# Reshaping a minibinder for an HxlR-type protein

The surface covered by this 91-residue minibinder centered on a proline-rich loop and its flanking strands, with charged and aromatic side chains nearby. It belonged to an HTH hxlR-type domain-containing protein from Actinomycetota. All structures and effects on binding described here were computed, not measured.

Target sequence: MTARKLAPPERSGGASCPVIEGVMGVLGRAWAGAVIEALLVGNTRFTEIARYVGGATDAVLSARLKELCARGLVIRHVEPGPPVSVTYTLTEAGHDAAPVLEAIRAYGQAHPEVTALT

Starting binder: SSEEEKLEYYKVVAEAFGMDPDAFIEALKNAEDGEGAKSLKDRVLEAFDQNIAGAKENGDDPDLAELFEKYEKAKNDKKAQAELLKWVRSQ

Folding the sequences together gives this model.
Amino acid sequence: MTARKLAPPERSGGASCPVIEGVMGVLGRAWAGAVIEALLVGNTRFTEIARYVGGATDAVLSARLKELCARGLVIRHVEPGPPVSVTYTLTEAGHDAAPVLEAIRAYGQAHPEVTALT
Amino acid sequence: SSEEEKLEYYKVVAEAFGMDPDAFIEALKNAEDGEGAKSLKDRVLEAFDQNIAGAKENGDDPDLAELFEKYEKAKNDKKAQAELLKWVRSQ
């Protein structure tokens, strides 16, 4: 009989750190970081953001912007017309993502194997 | 009533265009006497059409583009108007 001390069971569902999981749920989405970077450098219109990001479809970018708005990182401004126009800006929380994204970039540069499939 | 449903539709669309919906409708009702016999419906649709024309030249937001497409389909189609309302409210 192996007398293993019972380790505490891992929690069901695997969500032992909801803060990190919550943040990764928004910042870890494809193109979310690139959209935030586009806004950080001063792009405010959808076409400008799309040009900066470069590789995402309009549908994906629109979905990311909606998710960022819902999570409180971005505000969508609808300016009445004529003509009606739409711009996007970062909230304080959105601006505070900048050092997080820089840390992610630096990590990926230091560990390029993490960013590539072998 | 049908008139109240139509007015609600105009207000929801106006709000999606970034307008104050009550102020927009009231301004067009008050201007009606100054432009002859045009109906409120005609004035509302003209205002939306002018807004769309200018926004197409300057606006490129996909949700705005989808709003315009759905609005054009819904101009005189009550079923499409109901679908536009559902879409706007789900945004």

Each mutant was made from, and compared with, the incumbent: the best design up to that point. Substitutions always refer to the binder.

## 1. Asn51Ile/Asp60Arg/Asp61Thr

Asn51, in helix 3, lay against target Pro82, Pro83 and Val84, hydrogen-bonding to the Val84 backbone. In the following binder loop, Asp60 touched target Thr47, while Asp61 contacted target Val86, salt-bridged to Arg76 and hydrogen-bonded to Tyr88. Predicted affinity was far lower, and no reliable pose emerged. Removing several polar links together may have been responsible.

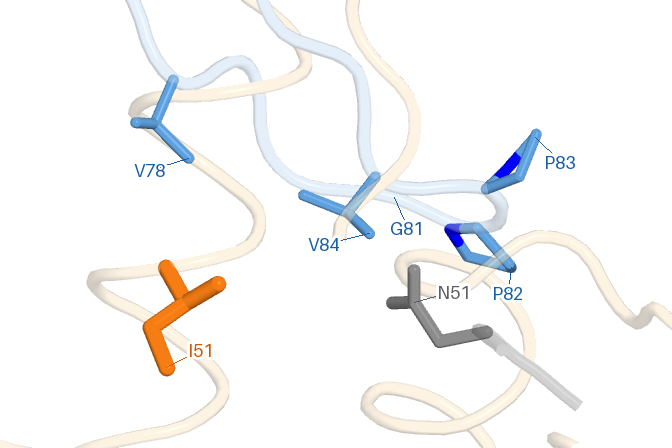
Asn51Ile overlaid on the incumbent's pose, with the old side chain gray, the new one orange and target residues, including Pro82, Pro83 and Val84, blue. Here and below, any dashes link polar atoms that lie close in one sampled model; some don't hold up in repeat predictions, and the text doesn't count them.

## 2. Gly18Phe/Asn51Tyr/Asp60Trp

Aromatic rings replaced Asn51, Asp60 and Gly18, a loop residue that grazed target Val78 and Pro80. The result was a large predicted loss, with the binder's placement uncertain. Tyrosine probably could not reproduce asparagine's close approach to the target backbone.

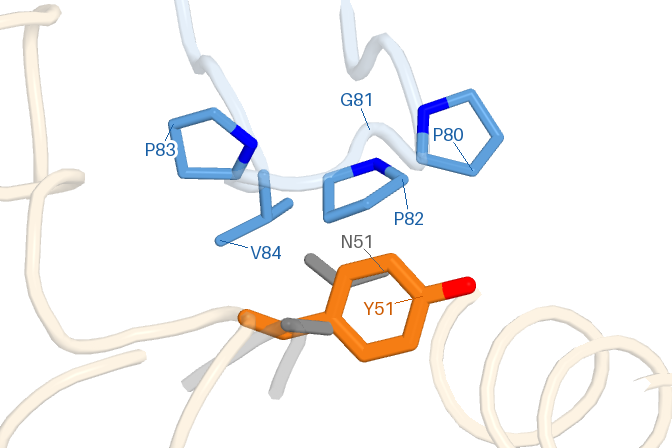
Asn51Tyr beside target Pro80 through Val84.

## 3. Met19Glu/Asn58Leu/Leu64Val

Loop residue Met19 brushed target Pro80, the backbone of Asn58 in helix 3 hydrogen-bonded to target Arg45, and Leu64 in helix 4 covered target Val84 and Val86. The combination was predicted to be strongly deleterious. Its contacts were unclear, but valine may have been too short to cover that hydrophobic pair.

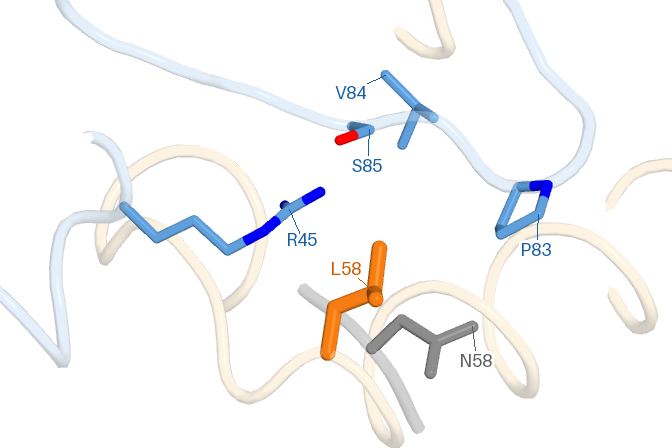
Asn58Leu with target Arg45, Pro83 and Val84.

## 4. Asn51Leu/Asp60Arg/Asp63Glu

Alongside substitutions at Asn51 and Asp60, this mutant lengthened Asp63, the helix 4 residue salt-bridged to target Lys66. Predicted affinity fell sharply, leaving no dependable pose. Leucine resembles asparagine in size but lacks its amide, suggesting that filling the space was not enough.

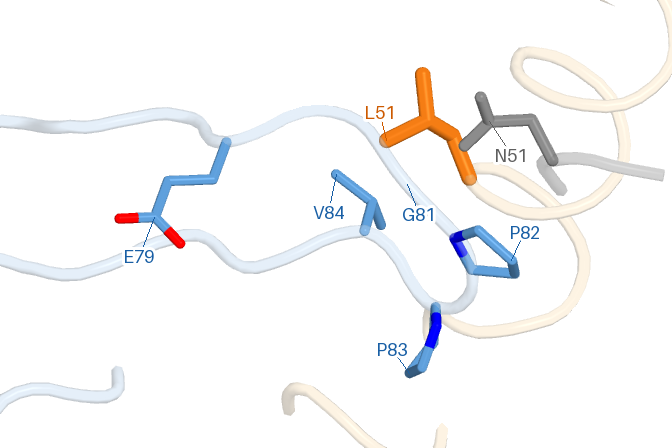
Asn51Leu near target Pro82, Pro83 and Val84.

## 5. Gly18Lys/Leu28Ile/Asn51Met

Gly18 sat at the interface rim, Leu28 in helix 2 had no lasting target contact, and Asn51 met the target loop. A large predicted loss followed. The pose was unresolved, though methionine's inability to replace the amide hydrogen bond offered a plausible cause.

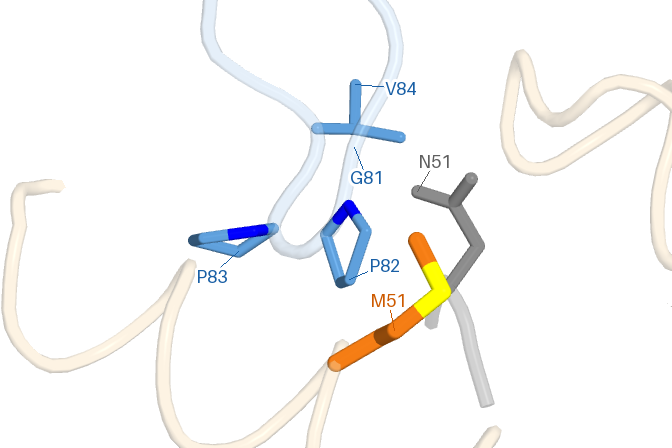
Asn51Met alongside target Gly81 through Val84.

## 6. Pro62Ile/Asp63Glu/Leu64Ile

At the start of helix 4, Pro62 rested on target Phe46 and Ser62, Asp63 paired with target Lys66, and Leu64 met the two target valines. Predicted affinity was much lower, without a trustworthy pose. Proline suits helix starts, and two beta-branched isoleucines may have distorted this one.

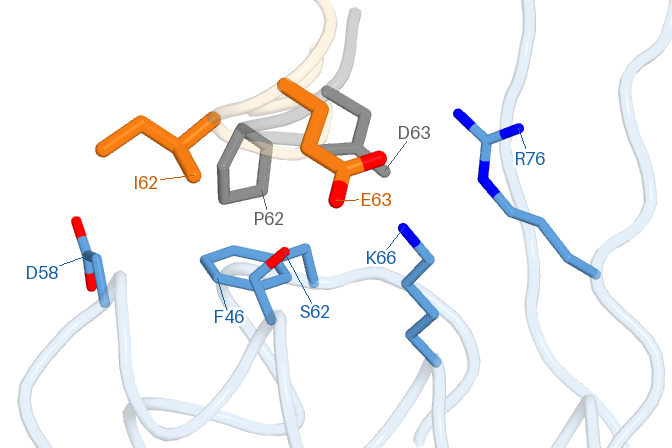
Asp63Glu and Pro62Ile with target Phe46, Ser62 and Lys66.

## 7. Met19Gly/Gly54Tyr/Ala55Leu

Met19, at the rim, lost its side chain while two helix 3 residues grew: Gly54, which skimmed target Pro83, and Ala55, which sat against target Val84. This was predicted to be highly deleterious, and no clear pose formed. Leucine may have overfilled a space suited to alanine.

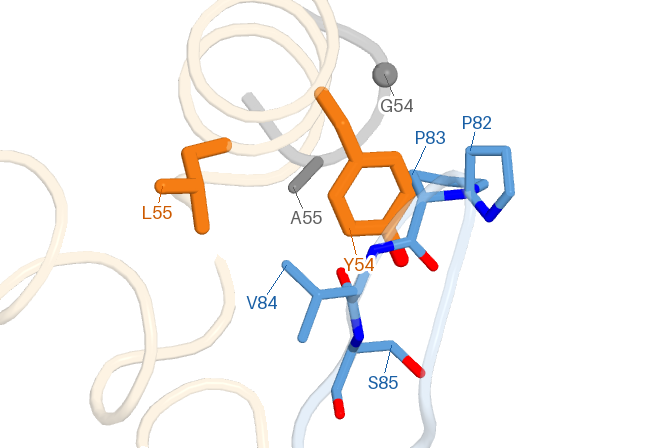
Gly54Tyr and Ala55Leu overlaid on the incumbent's pose near target Pro83 and Val84.

## 8. Asp60Glu/Phe68Trp/Gln91Glu

Asp60 bordered target Thr47, Phe68 in helix 4 pressed on target Val84, and the terminal Gln91 hydrogen-bonded to target Lys66. Replacing them brought a large predicted loss. The new contacts could not be assigned, but tryptophan's larger ring may have fitted poorly.

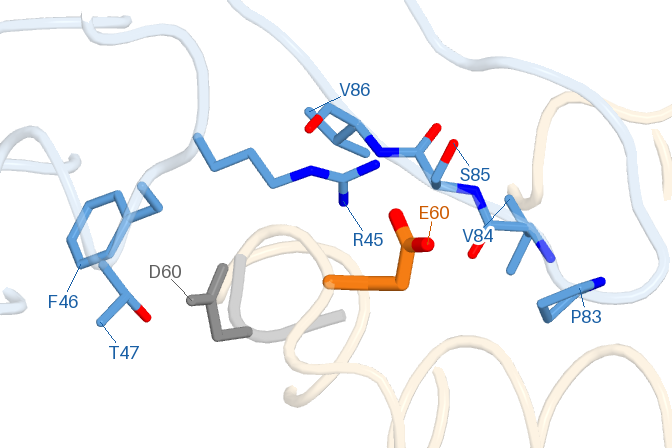
Asp60Glu on the incumbent's pose, with target Arg45, Phe46 and Thr47.

## 9. Ala55Val/Asn58Phe/Asp60Thr

The original residues contacted target Val84, Arg45 and Thr47, respectively. Predicted affinity dropped steeply, no convincing pose appeared, and the starting design remained the incumbent. Valine is bulkier than alanine and less favorable in helices, either of which could have mattered.

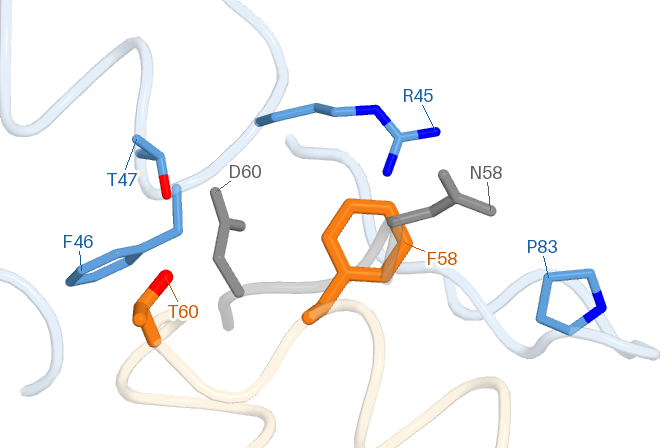
Asn58Phe and Asp60Thr on the incumbent's pose, near target Arg45, Thr47 and Pro83.

## 10. Asp33Glu/Gly54Gln/Asp63Val

Loop residue Asp33 had no persistent target contact, Gly54 only just reached target Pro83, and Asp63 held the salt bridge to target Lys66. The mutant delivered a large predicted gain and became the incumbent.

Gln54 now lay against target Pro83, and Val63 against target Arg76. Binder Phe17 gained contact with target Val84, while binder Asp61 reached target Phe46 but lost its salt bridge to Arg76. Replacing glycine may have steadied helix 3, and the added packing may have outweighed the lost charge pairs, although no substitution was tested alone.

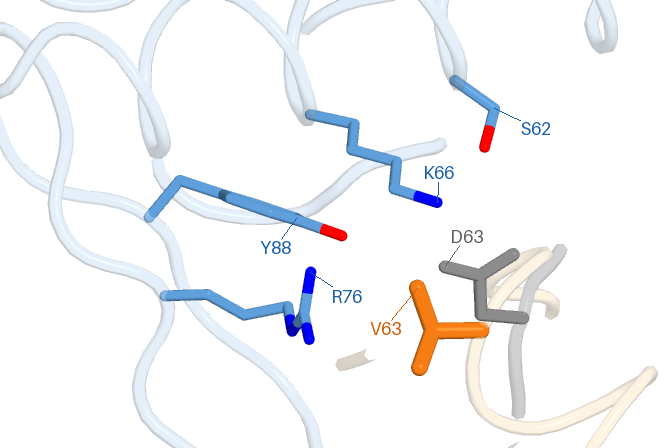
Asp63Val among target Ser62, Lys66, Arg76 and Tyr88.

## 11. Phe17Met/Leu40Phe/Asp60Ile

Phe17 in helix 1 touched target Val84, Leu40 in helix 3 had no stable target partner, and Asp60 now only grazed target Phe46 and Thr47. Predicted affinity was higher, so all three substitutions were carried forward.

Met17 kept the contact with target Val84, while neither Phe40 nor Ile60 consistently touched the target. Binder Asp61 regained its salt bridge to target Arg76, and binder Leu64 lost a contact with target Ser85. The benefit may have been indirect, through a better-seated binder loop.

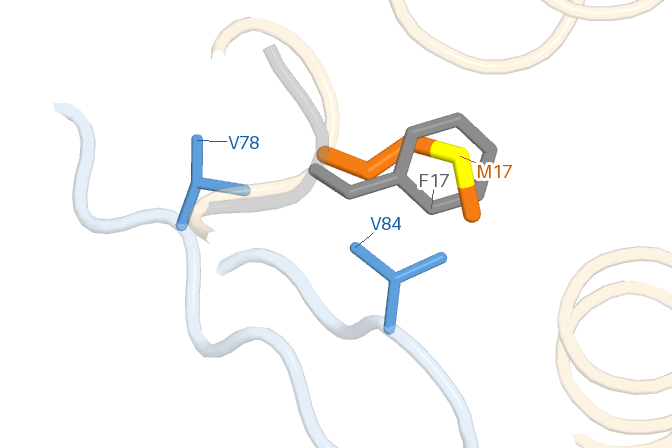
Phe17Met beside target Val78 and Val84.

## 12. Met17Phe/Gln54Ala/Val63Asp

Met17, Gln54 and Val63 rested on target Val84, Pro83 and Arg76, respectively. Changing them was predicted to be deleterious, and the incumbent stayed.

Phe17 and Ala54 kept the same partners, and Asp63 restored the salt bridge to target Lys66. However, binder Asn51 lost its contact with target Pro82 and a hydrogen bond it had acquired to the target Pro80 backbone. The restored charge pair apparently did not compensate for a looser fit around the loop.

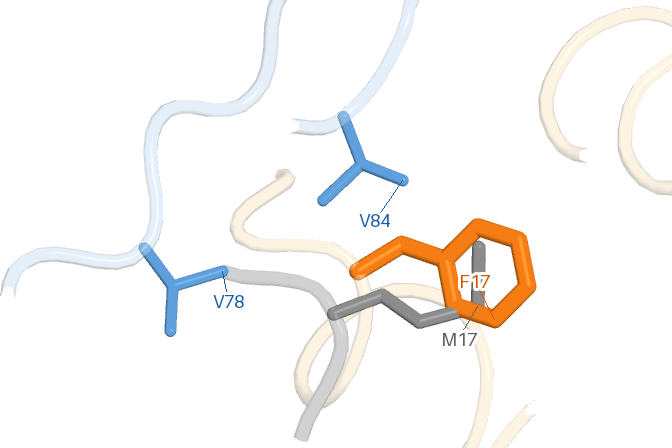
Met17Phe with target Val78 and Val84.

## 13. Ala16Ser/Asp61Phe/Pro62Arg

Ala16 in helix 1 brushed target Val78, Asp61 engaged target Phe46, Arg76, Val86 and Tyr88, and Pro62 met target Phe46 and Ser62. The predicted loss was large and the pose indeterminate. Removing an acid and adding a positive charge near target Arg76 probably made a poor match.

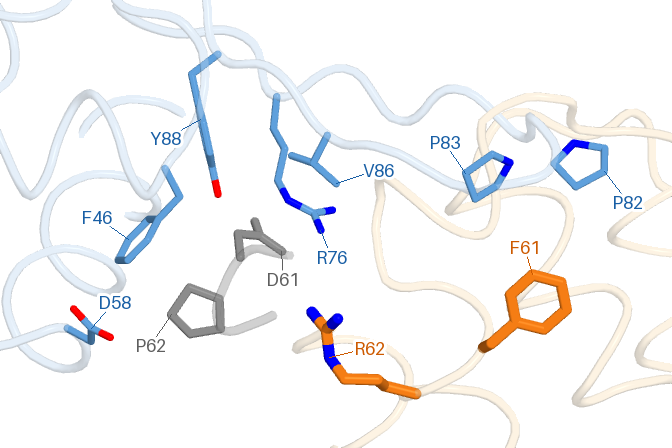
Asp61Phe and Pro62Arg on the incumbent's pose, with target Phe46, Arg76 and Tyr88.

## 14. Met17Phe/Asn51Glu/Leu64Phe

All three replaced residues touched target Val84, with Asn51 also hydrogen-bonding to the target backbone. Predicted affinity was far lower, with no credible placement. Glutamate cannot donate hydrogen bonds as asparagine does, and Phe64 may have crowded the site.

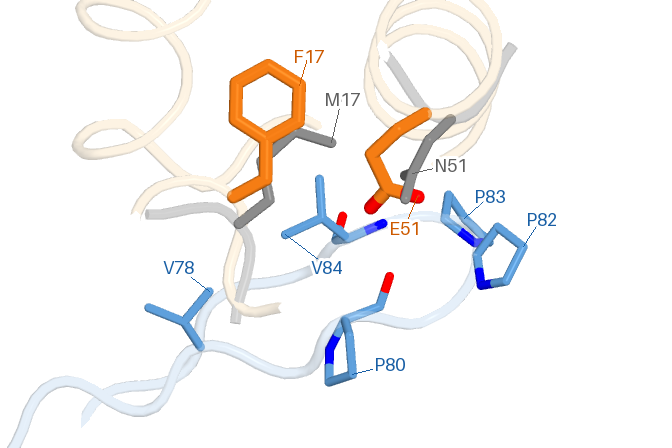
Asn51Glu and Met17Phe on the incumbent's pose, beside target Val78, Pro80 and Val84.

## 15. Gly18Pro/Asp61Asn/Phe68Trp

Gly18 skirted target Val78 and Pro80, Asp61 paired with target Arg76, and Phe68 leaned on target Val84. Together, the substitutions were predicted to be strongly deleterious. Without a reliable pose, lost charge, added bulk and a stiffened loop all remained possible causes.

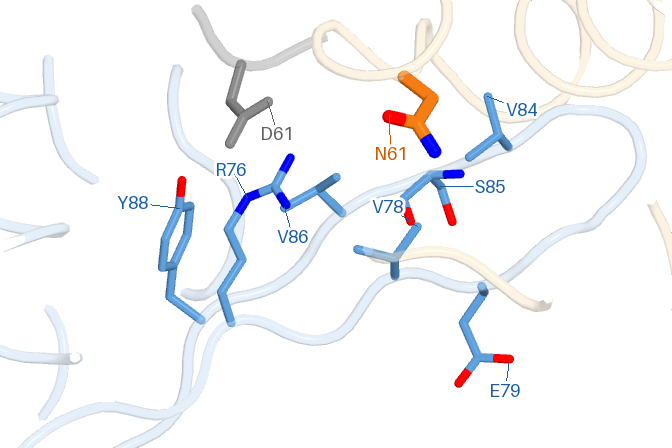
Asp61Asn on the incumbent's pose, near target Arg76, Val86 and Tyr88.

## 16. Asn51Ser/Asp61Lys/Phe68Arg

This mutant shortened Asn51 at the target loop and introduced positive charges where Asp61 met target Arg76 and Phe68 met target Val84. A large predicted loss resulted, with no settled pose. Repulsion from the arginine and a charge against the valine were both plausible penalties.

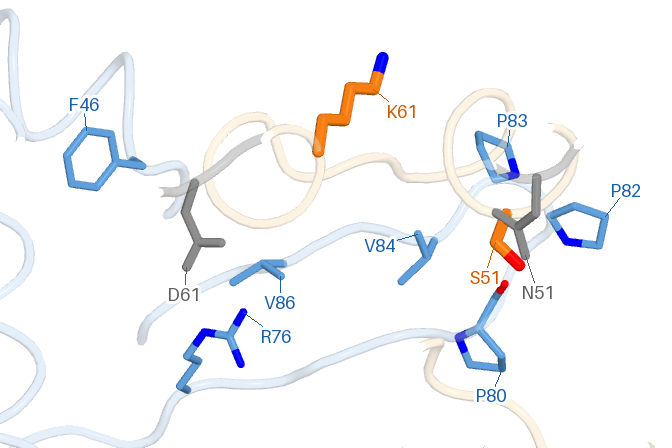
Asn51Ser and Asp61Lys on the incumbent's pose, with target Arg76, Pro80 and Val84.

## 17. Met19Ile/Asn51Met/Asp61Ile

Met19 lay near target Pro80, while Asn51 and Asp61 hydrogen-bonded to the target's loop and Tyr88, respectively. Predicted affinity was much lower. The contacts were uncertain, but hydrophobic side chains presumably could not stand in for those polar links.

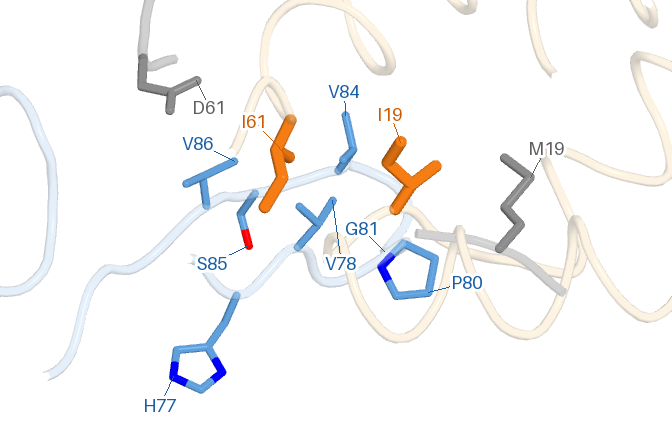
Asp61Ile and Met19Ile on the incumbent's pose, near target Val78, Pro80 and Val86.

## 18. Asn58Gln/Asp61Glu/Phe68Tyr

Asn58 by now only brushed target Pro83, while Asp61 bridged to target Arg76 and Phe68 contacted target Val84. These chemically similar replacements produced a large predicted loss and no dependable pose. Glutamate kept the charge, so its extra length may have mattered, as may tyrosine's hydroxyl or the longer Gln58.

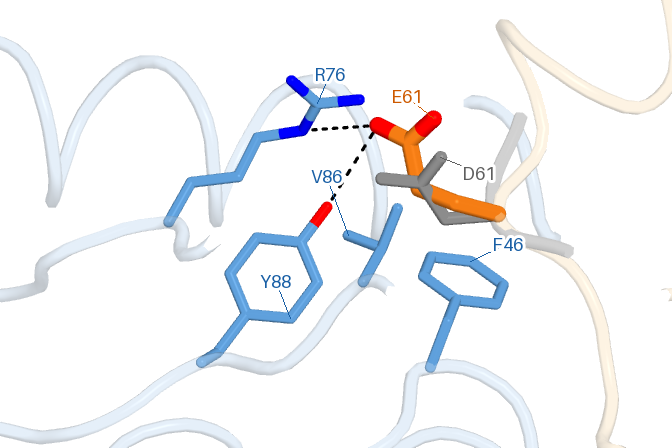
Asp61Glu among target Phe46, Arg76, Val86 and Tyr88.

## 19. Gln54Ala/Ala55Gly/Phe68Tyr

Gln54 lay on target Pro83, with Ala55 and Phe68 against target Val84. The mutant was predicted to be highly deleterious and could not be placed with confidence. Glycine may have loosened helix 3 while removing a contact, and tyrosine may have been too polar.

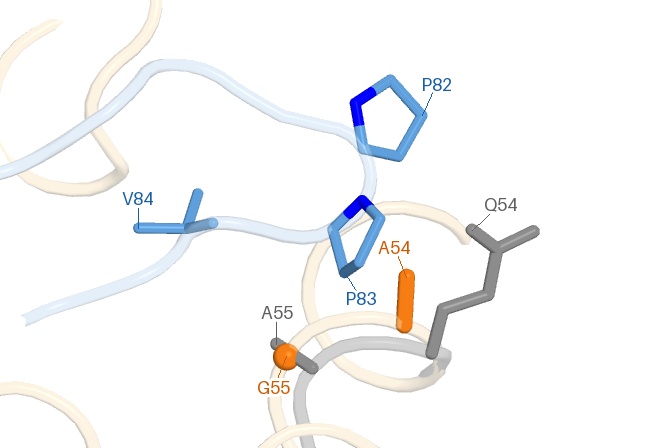
Gln54Ala and Ala55Gly beside target Pro82, Pro83 and Val84.

## What the target wants from a binder

Mutant 11 was the best design, with far higher predicted affinity than the start. It carried Phe17Met/Asp33Glu/Leu40Phe/Gly54Gln/Asp60Ile/Asp63Val, and its interface was modelled with confidence.

Final binder: SSEEEKLEYYKVVAEAMGMDPDAFIEALKNAEEGEGAKSFKDRVLEAFDQNIAQAKENGIDPVLAELFEKYEKAKNDKKAQAELLKWVRSQ

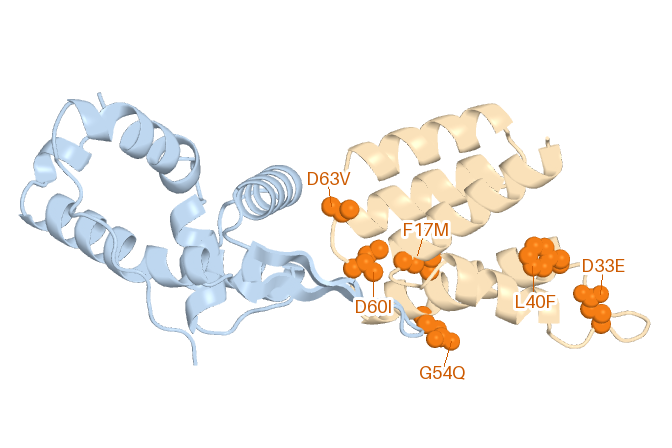
The final complex, with the target pale blue, the binder pale orange and side chains differing from the start as orange spheres.

Because substitutions came in threes, preferences at single positions remained inferences. The predictions favored a fitted hydrophobic cradle around target Val84, built from binder Met17, a small Ala55, Leu64 and Phe68. They also favored two short polar anchors: the Asn51 amide at the backbone of target Pro80 and Val84, and the Asp61 carboxylate at target Arg76 and Tyr88. Binder Pro62 covered target Phe46 and Ser62, and binder Gln91 hydrogen-bonded to target Lys66.

Around that core, the predictions favored added packing, with Gln54 on target Pro83 and Val63 on target Arg76, even at the cost of a salt bridge. Binder position 60 did not need an acid. The changes to avoid were replacing either polar anchor or Pro62, and altering size, shape or polarity at binder positions 55, 64 and 68. Every mutant that did so, however conservatively, suffered a large predicted loss.